# A minibinder for Cu-Zn superoxide dismutase

The target was superoxide dismutase [Cu-Zn] from Burkholderiales.

Target sequence: MKKHAFLAVAGLFALSGCAMMRPVPIAVADVQPTQGNSAHGTVTFVERSGKIMADVELQGLRPGQHGIHIHEKGDCSAPDATSAGGHYNPTNEPHGAPDADKRHAGDFGNVTADASGNVSQKITVDTWRLGMTKVAQNTIAGRALVVHADPDDLASQPAGNSGKRVACGVITMQ

Starting binder: MSEEEEKELIRRASEIVIELVRRYREELLSAGVEEEERKDMLYLSARIILGILSMKGILSNRVAAKVLKNVFKWIAKQ

Structure prediction before any mutation:
């Protein structure tokens, strides 16, 4: 067992060696407004030291808090973004705060739009909940980033009572 | 699976994966890989291992996530 397990781990990391000149993993969601809305911008995801950092840059939002979540399907084609499905929840857990022990993997809580309707904010999550490649446990690759009209109350099921989806973008690895 | 059976599976799987990651850490140290890059490689290795175990149906997504959490706690202390 130890020899076979060792060879399997070594084999996986030999493939990683081919990327020695590459930067840390980066993913981007180009977030576009849903029908009747103006919210738009970019969310950039970087994986480092066991964490994903989401760098949120949005415009066109009502001032105040807005729920922000990763949704299971990378499909923003419906006018109201219902095509994206629910919050990404590969472990079948209830909705919760981003720091709660029980929550959807996609539960990122809230961002705050300033008086001009702009967000410039960073959100950090542990990568044991979300990874950035298809081989990684619970990948964000090919999912959707959705911004909601209302605050995530961090407790109501199934979506924190966050209201309508006002912007959506498919998360693409760079 | 009962709650007790799931807890034992999580414990056993965590021990096995931690040992694999520990051995990999020894190899990275011997190769002179600096701490920041070494930890990134350990975190990635654990995610790949548990991702494969989950994709093959050896562990459920729920159990794999709990095991990965335990492995990450161990890596953070290294």
């Amino acid at each position: 067992m130890k020899k076979h397990a060792f060879l399997a781990v070594a084999g996986l990391f030999a493939l990683s060696g081919c990327a020695m000149m590459r930067p840390v993993p980066i993913a981007v969601a180009d977030v576009q407004p849903t029908q009747g809305n103006s919210a738009h911008g970019t969310v950039t995801f970087v994986e480092r030291s066991g964490k994903i950092m989401a760098d949120v840059e949005l415009q066109g939002l009502r001032p105040g808090q807005h729920g922000i979540h990763i949704h299971e399907k990378g499909d923003c084609s419906a006018p109201d973004a219902t095509s994206a499905g629910g919050h990404y929840n590969p472990t079948n857990e209830p909705h919760g705060a981003p720091d709660a022990d029980k929550r959807h993997a996609g539960d990122f809580g809230n961002v705050t739009a300033d008086a001009s309707g702009n967000v410039s904010q960073k959100i950090t999550v542990d990568t044991w909940r979300l990874g950035m490649t298809k081989v990684a446990q619970n990948t964000i690759a090919g999912r959707a980033l959705v911004v909601h009209a209302d605050p995530d109350d961090l407790a109501s099921q199934p979506a924190g009572n966050s209201g309508k989806r006002v912007a959506c973008g498919v998360i693409t690895m760079q | 699976m009962s709650e007790e059976e799931e807890k034992e599976l999580i414990r056993r799987a965590s021990e096995i994966v931690i040992e694999l990651v520990r051995r990999y850490r020894e190899e990275l140290l011997s190769a002179g890989v600096e701490e920041e890059e070494r930890k990134d490689m350990l975190y990635l290795s654990a995610r790949i291992i548990l991702g494969i175990l989950s994709m093959k149906g050896i562990l459920s997504n729920r159990v794999a996530a709990k095991v990965l959490k335990n492995v990450f706690k161990w890596i953070a202390k290294q």

All structures and binding outcomes here were computed rather than measured.

Design 1. Our model estimated that Gly51→Trp, Ser54→Leu and Lys69→Val together diminished binding, so the starting binder remained the baseline, the best design so far. Binder Lys69 had formed a salt bridge with target Asp101 and rested against target Trp128. Valine lacks both the charge and the reach, though the added bulk at 51 and 54 may also have hurt. The variant could not be placed reliably.

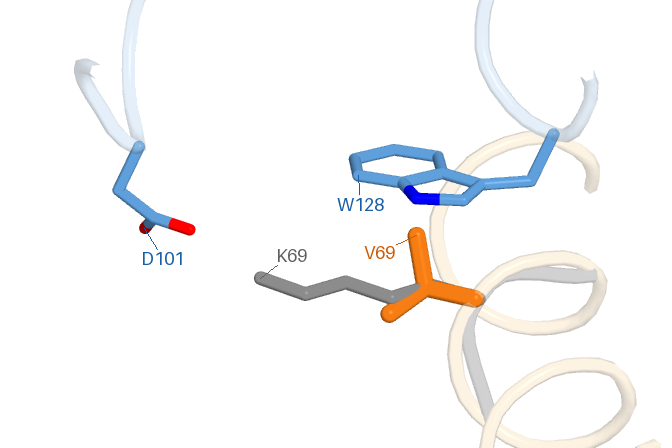
Lys69→Val overlaid on the earlier pose, with the old side chain gray, the new one orange, and target Asp101 and Trp128 blue. Dashes in these pictures mark polar contacts in a single prediction; the text follows the consensus of the predictions, so the two can differ.

Design 2. Benchmarked against the baseline, the variant with Tyr43→Ser and Leu44→Lys ranked lower for predicted binding. Binder Tyr43 had covered target loop residues Ser49 and Gly50, while Leu44 had no consistent partner. No dependable pose emerged, but losing the broad ring was a plausible cost.

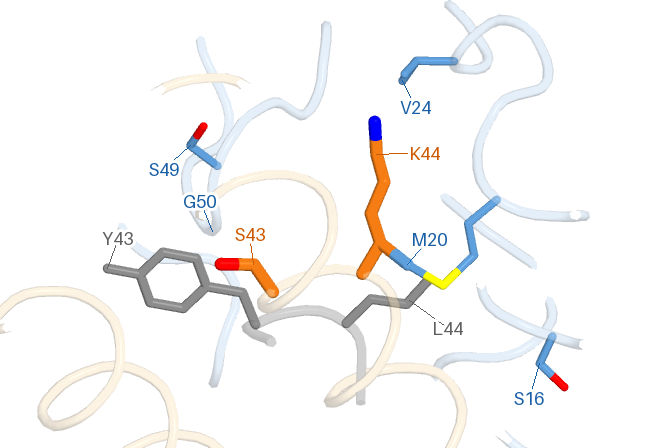
Tyr43→Ser and Leu44→Lys with target Met20, Ser49 and Gly50.

Design 3. After Arg47→His and Phe72→Glu, the binder was predicted to bind more loosely, and its placement was uncertain. Binder Arg47 had made a salt bridge to target Glu47 and a hydrogen bond to target Thr127, while Phe72 lay against target Gly50, Thr127 and Trp128. A shorter, mostly neutral histidine and a charged glutamate were probably poor substitutes.

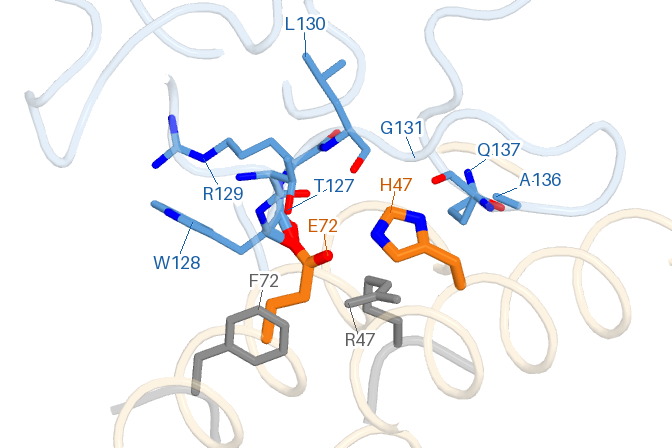
Arg47→His and Phe72→Glu with target Thr127, Trp128 and Ala136.

Design 4. We evaluated Glu37→Phe, Arg47→Gln and Leu68→Phe. This binder was predicted to bind more strongly and became the baseline. Gln47, on the second helix, traded the salt bridge for hydrogen bonds to target Glu47 and Thr133 and the backbone of Met132 and Thr133. An amide both donates and accepts hydrogen bonds, which may suit that site. Binder Phe68 kept contact with target Trp128 and added Thr127, whereas Phe37 found no stable partner. The individual contributions could not be separated.

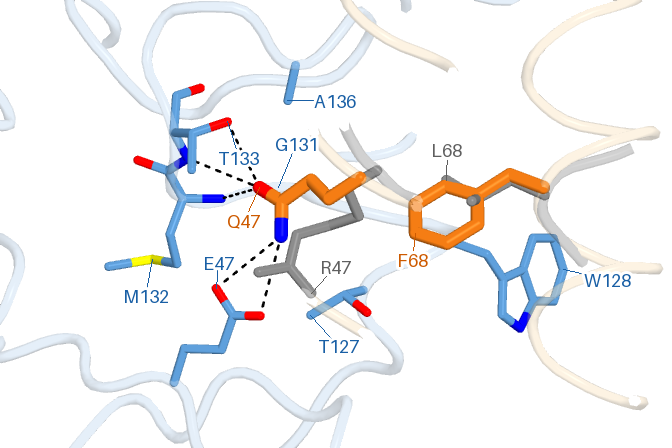
Arg47→Gln and Leu68→Phe with target Glu47, Thr127, Trp128 and Thr133.

Design 5. The model estimated that Asn61→Asp with Arg62→Gln diminished binding. Binder position 61 only grazed the target before and after, and Gln62 gained contact with target Asn92. Elsewhere, binder Gln47 lost packing and a hydrogen bond with target Thr133, so the cost may have been indirect.

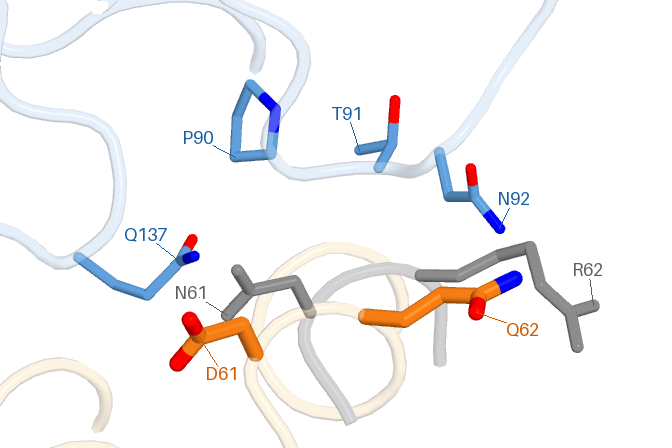
Asn61→Asp and Arg62→Gln with target Pro90, Thr91, Asn92 and Gln137.

Design 6. Against the baseline, the combination of Tyr43→Leu, Phe68→Tyr and Phe72→Tyr ranked lower for predicted binding. Tyr68 hydrogen-bonded to target Thr127, and Tyr72 to target Asp126 and the Gly50 backbone. However, the binder shifted, Leu43 scarcely reached target Gly50, and Gln47 lost hydrogen bonds to target Glu47 and Thr133. The new bonds apparently did not repay those losses.

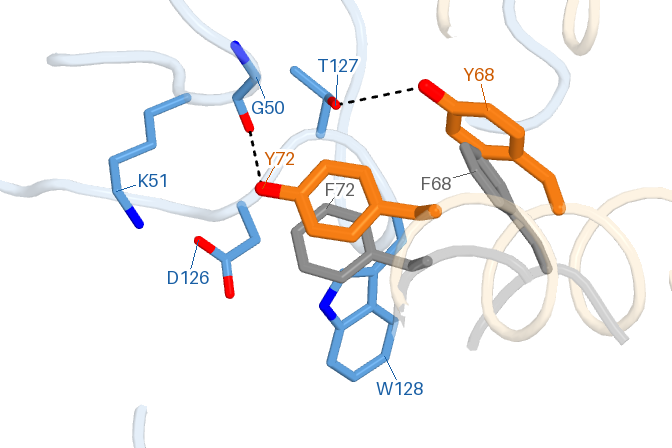
Phe68→Tyr and Phe72→Tyr with target Gly50, Asp126, Thr127 and Trp128.

Design 7. After Gln47→Ser and Ile48→Val, the binder was expected to bind far more loosely. It had no trustworthy pose, but both side chains were shorter. Serine probably could not span glutamine's hydrogen-bond network, and valine offered less surface to target Val135, which Ile48 had touched.

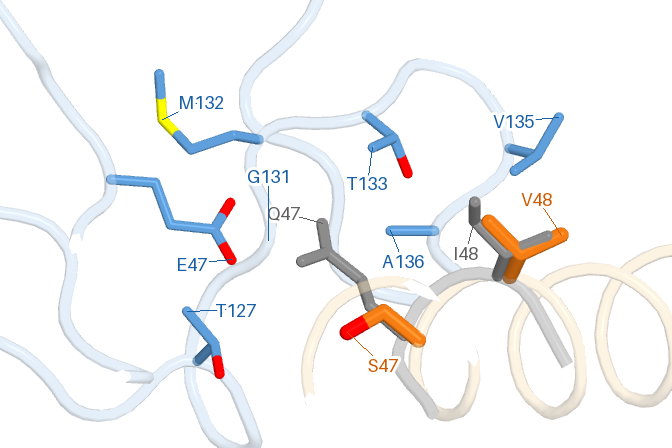
Gln47→Ser and Ile48→Val overlaid on the earlier pose, with target Glu47, Thr133 and Val135.

Design 8. We evaluated Gln47→Asp with Asn61→Leu. Predicted binding was far weaker than the baseline's, with no settled placement. Aspartate would put a negative charge near target Glu47, suggesting repulsion where there had been a hydrogen bond, although Leu61 may have shared the blame.

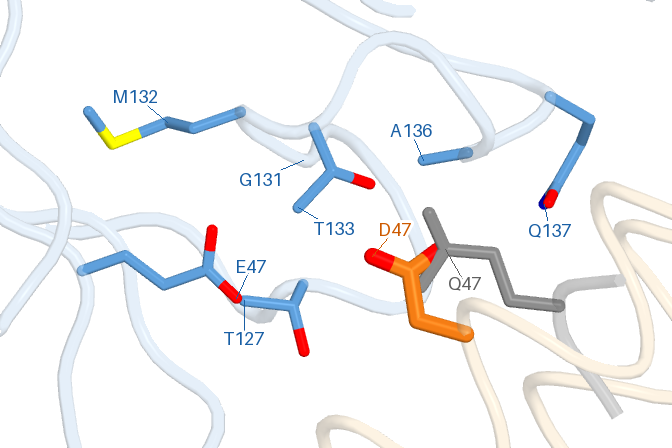
Gln47→Asp with target Glu47, Met132 and Thr133.

Design 9. Our model estimated that Asn61→Gly alone diminished binding. Asn61 had merely brushed target Pro90, Thr91 and Gln137, and the variant's pose was uncertain, so contacts did not explain the loss. Glycine's flexibility may have loosened the binder's third helix.

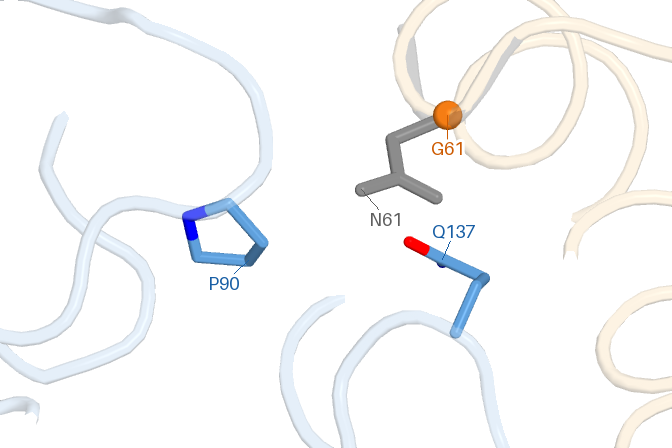
Asn61→Gly overlaid on the earlier pose, with target Pro90 and Gln137.

Design 10. Compared with the baseline, the variant carrying Asp40→Ser, Arg62→His and Phe72→Lys ranked far lower for predicted binding. Binder Asp40 had formed a salt bridge with target Arg48 and hydrogen bonds with Ser49, while binder Phe72 had rested on target Gly50, Asp126 and Trp128. Removing both acid and ring plausibly weakened the hold of two helices, though no reliable pose confirmed this.

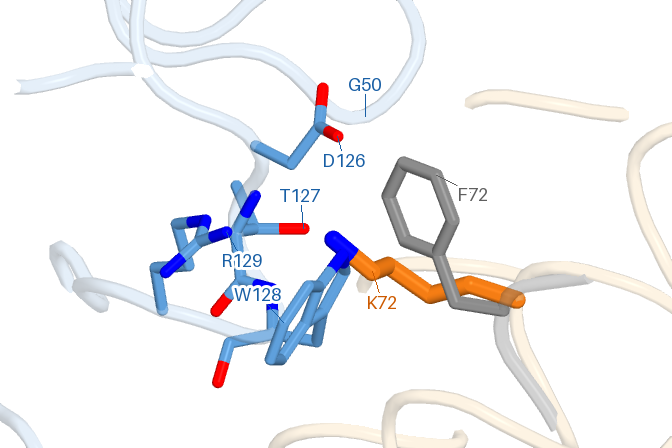
Phe72→Lys overlaid on the earlier pose, with target Gly50, Asp126 and Trp128.

Design 11. After Ala65→Ser, the binder was predicted to bind tighter, and it became the baseline. Alanine had only skimmed the target, but serine's hydroxyl hydrogen-bonded to target Asn138. Binder Asn61, a helical turn away, also gained bonds to target Asn138 and the Gln137 backbone. This lone mutation earned the credit, probably by giving a polar loop a partner without much added bulk.

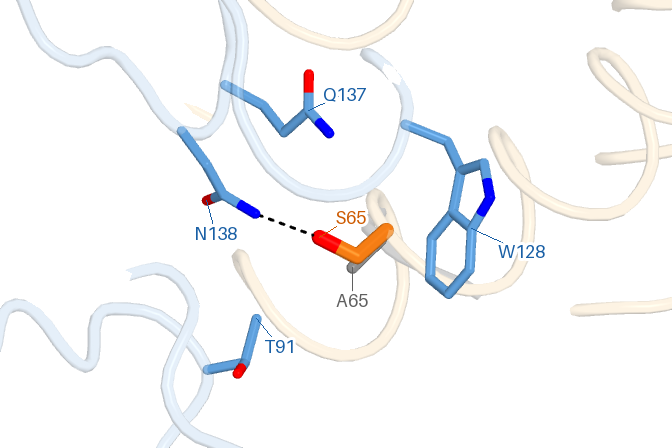
Ala65→Ser with target Gln137 and Asn138, the old binder overlaid on the new pose.

Design 12. We evaluated Glu27→Arg with Met55→Lys. This binder was predicted to bind more strongly, and both mutations were kept. Neither old residue had a lasting target contact. Arg27 now lay against target Phe13, and Lys55 donated a hydrogen bond to the backbone of target Lys134, which methionine's side chain cannot do. Either contact could have helped.

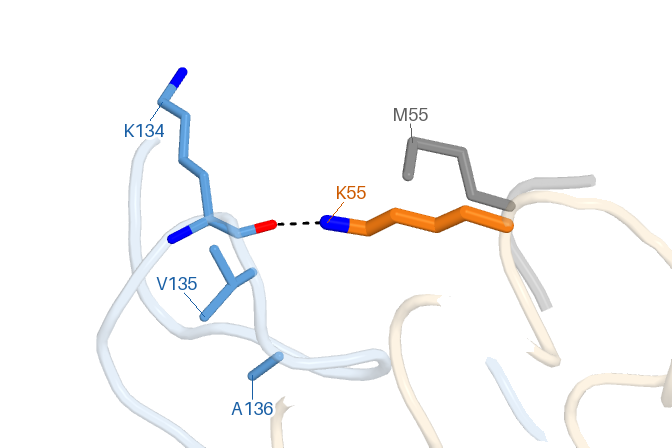
Met55→Lys with target Lys134, Val135 and Ala136.

Design 13. The model estimated that Ile16→Phe, Gln47→Phe and Lys55→Tyr greatly diminished binding. Ile16 had made no regular contact, but Gln47 had hydrogen-bonded to target Glu47, and Lys55 to the backbone of target Lys134. Bulky rings probably fitted those polar roles badly, although the new complex was too uncertain to inspect.

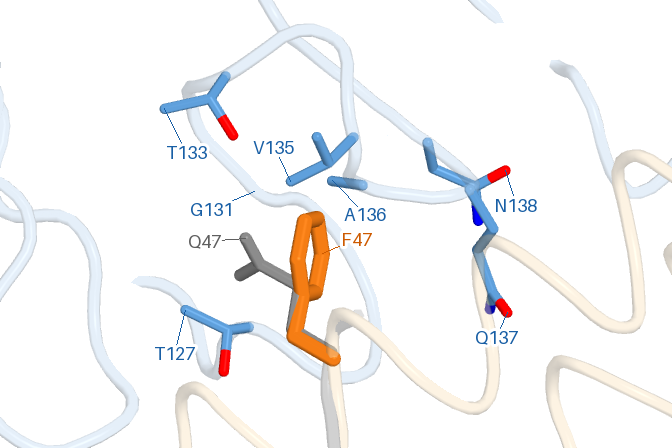
Gln47→Phe overlaid on the earlier pose, with target Thr133, Val135 and Ala136.

Design 14. Benchmarked against the baseline, Tyr24→Phe with Asn61→Leu ranked far lower for predicted binding. Phe24 preserved the contact with target Phe13. Leu61 touched target Gln137 but gave up asparagine's packing against target Pro90 and its hydrogen bond to Asn138, and binder Ser65 lost a bond to target Gln137. Disruption of this polar network seemed the likelier cause.

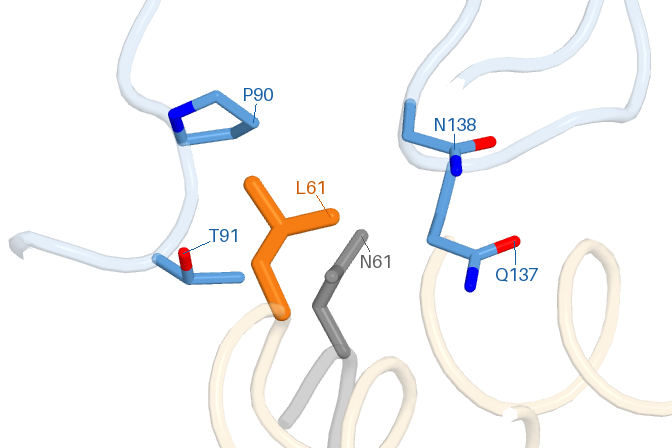
Asn61→Leu with target Pro90, Gln137 and Asn138.

Design 15. After Leu44→Tyr and Phe72→His, the binder was expected to bind tighter, and both mutations entered the baseline. Binder position 44 switched its packing from target Met20 to Val135. His72 retained the contacts with target Gly50, Asp126 and Trp128 and added a hydrogen bond to the Gly50 backbone. A compact polar ring may fit here better than design 6's longer tyrosine, but neither was tested alone.

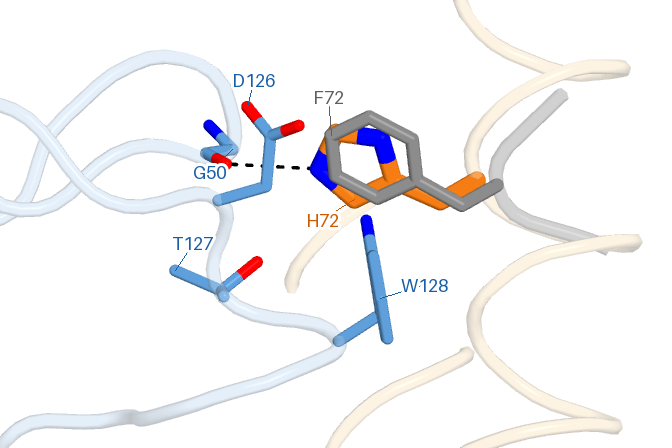
Phe72→His with target Gly50, Asp126 and Trp128.

Design 16. We evaluated Met41→Ser with Tyr43→Asn. This binder was predicted to bind more weakly than the baseline. Ser41 gained a hydrogen bond to the backbone of target Met20, but Asn43 touched only target Gly50, where tyrosine had also covered Ser49. As in designs 2 and 6, losing the ring may have mattered.

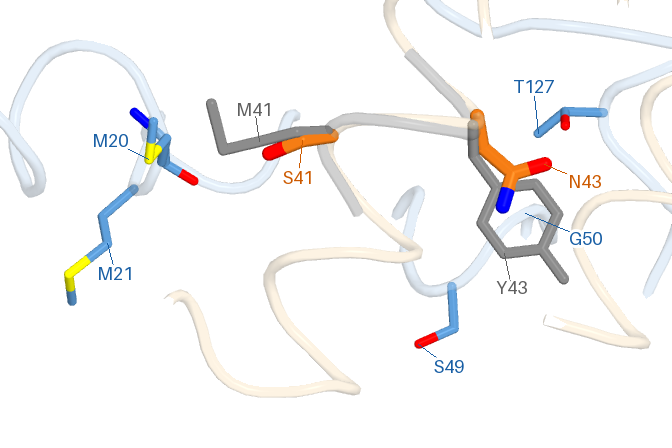
Tyr43→Asn and Met41→Ser with target Met20, Ser49 and Gly50.

Design 17. Our model estimated that Gly51→Phe with Arg62→Pro diminished binding. Phe51 settled against target Val135 and Pro62 kept contact with target Thr91, but binder Lys55 lost its bond to the backbone of target Lys134. That loss, or proline's tendency to disturb helices, may have outweighed the extra packing.

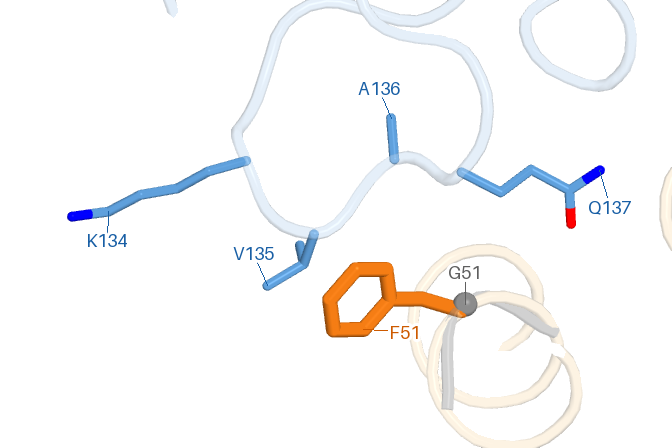
Gly51→Phe with target Lys134 and Val135, the old binder overlaid on the new pose.

Design 18. Against the baseline, the variant with Phe37→Glu, Asn61→Asp and His72→Phe ranked far lower for predicted binding. Glu37 gained a salt bridge with target Arg48. However, Asp61 lacked asparagine's hydrogen bonds to target Asn138 and the Gln137 backbone, and Phe72 could not bond to target Gly50. Binder Tyr44 and Lys55 also lost contacts with target Val135 and Lys134, respectively. The salt bridge apparently could not compensate.

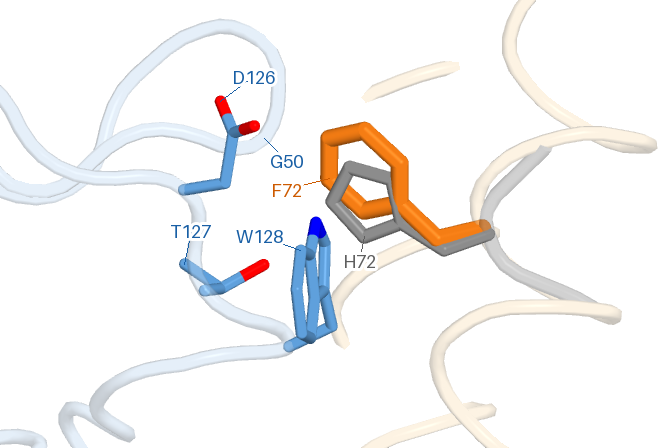
His72→Phe with target Gly50, Asp126 and Trp128, the old binder overlaid on the new pose.

The best binder overall was design 15, which ranked far above the start for predicted binding and had a confidently modelled interface. It carried Glu27→Arg, Glu37→Phe, Leu44→Tyr, Arg47→Gln, Met55→Lys, Ala65→Ser, Leu68→Phe and Phe72→His.

Final binder: MSEEEEKELIRRASEIVIELVRRYRERLLSAGVEEEFRKDMLYYSAQIILGILSKKGILSNRVASKVFKNVHKWIAKQ

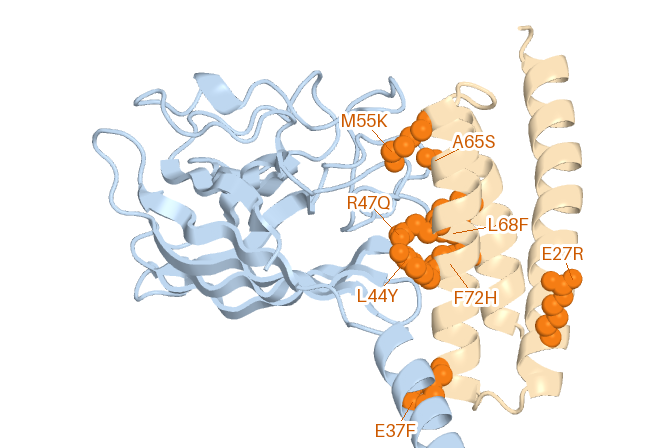
The final complex, with the target pale blue, the binder pale orange and side chains that differ from the start as orange spheres.

For this target, the predictions favored hydrogen bonds and aromatic packing from the binder's second and third helices. On the second, acidic Glu36 and Asp40 paired with target Arg48 and Arg22 in the final model, Tyr43 covered target Ser49 and Gly50, and Tyr44 met target Val135. A long neutral amide at 47 reached target Glu47, while Lys55 donated hydrogen bonds to the target backbone at Lys134 and Ala136.

On the third helix, they favored small polar residues, Asn61 and Ser65, facing target Gln137 and Asn138. Binder Phe68, Lys69 and His72 gathered around target Trp128, with the lysine also pairing with target Asp101 and the histidine bonding to the backbone of target Gly50.

Most mutations came in groups, so the cautions are tentative. The predictions disfavored replacing Asn61, removing the ring at 43, putting short, acidic or aromatic residues at 47, placing glutamate or lysine at 72, and adding large rings at 51.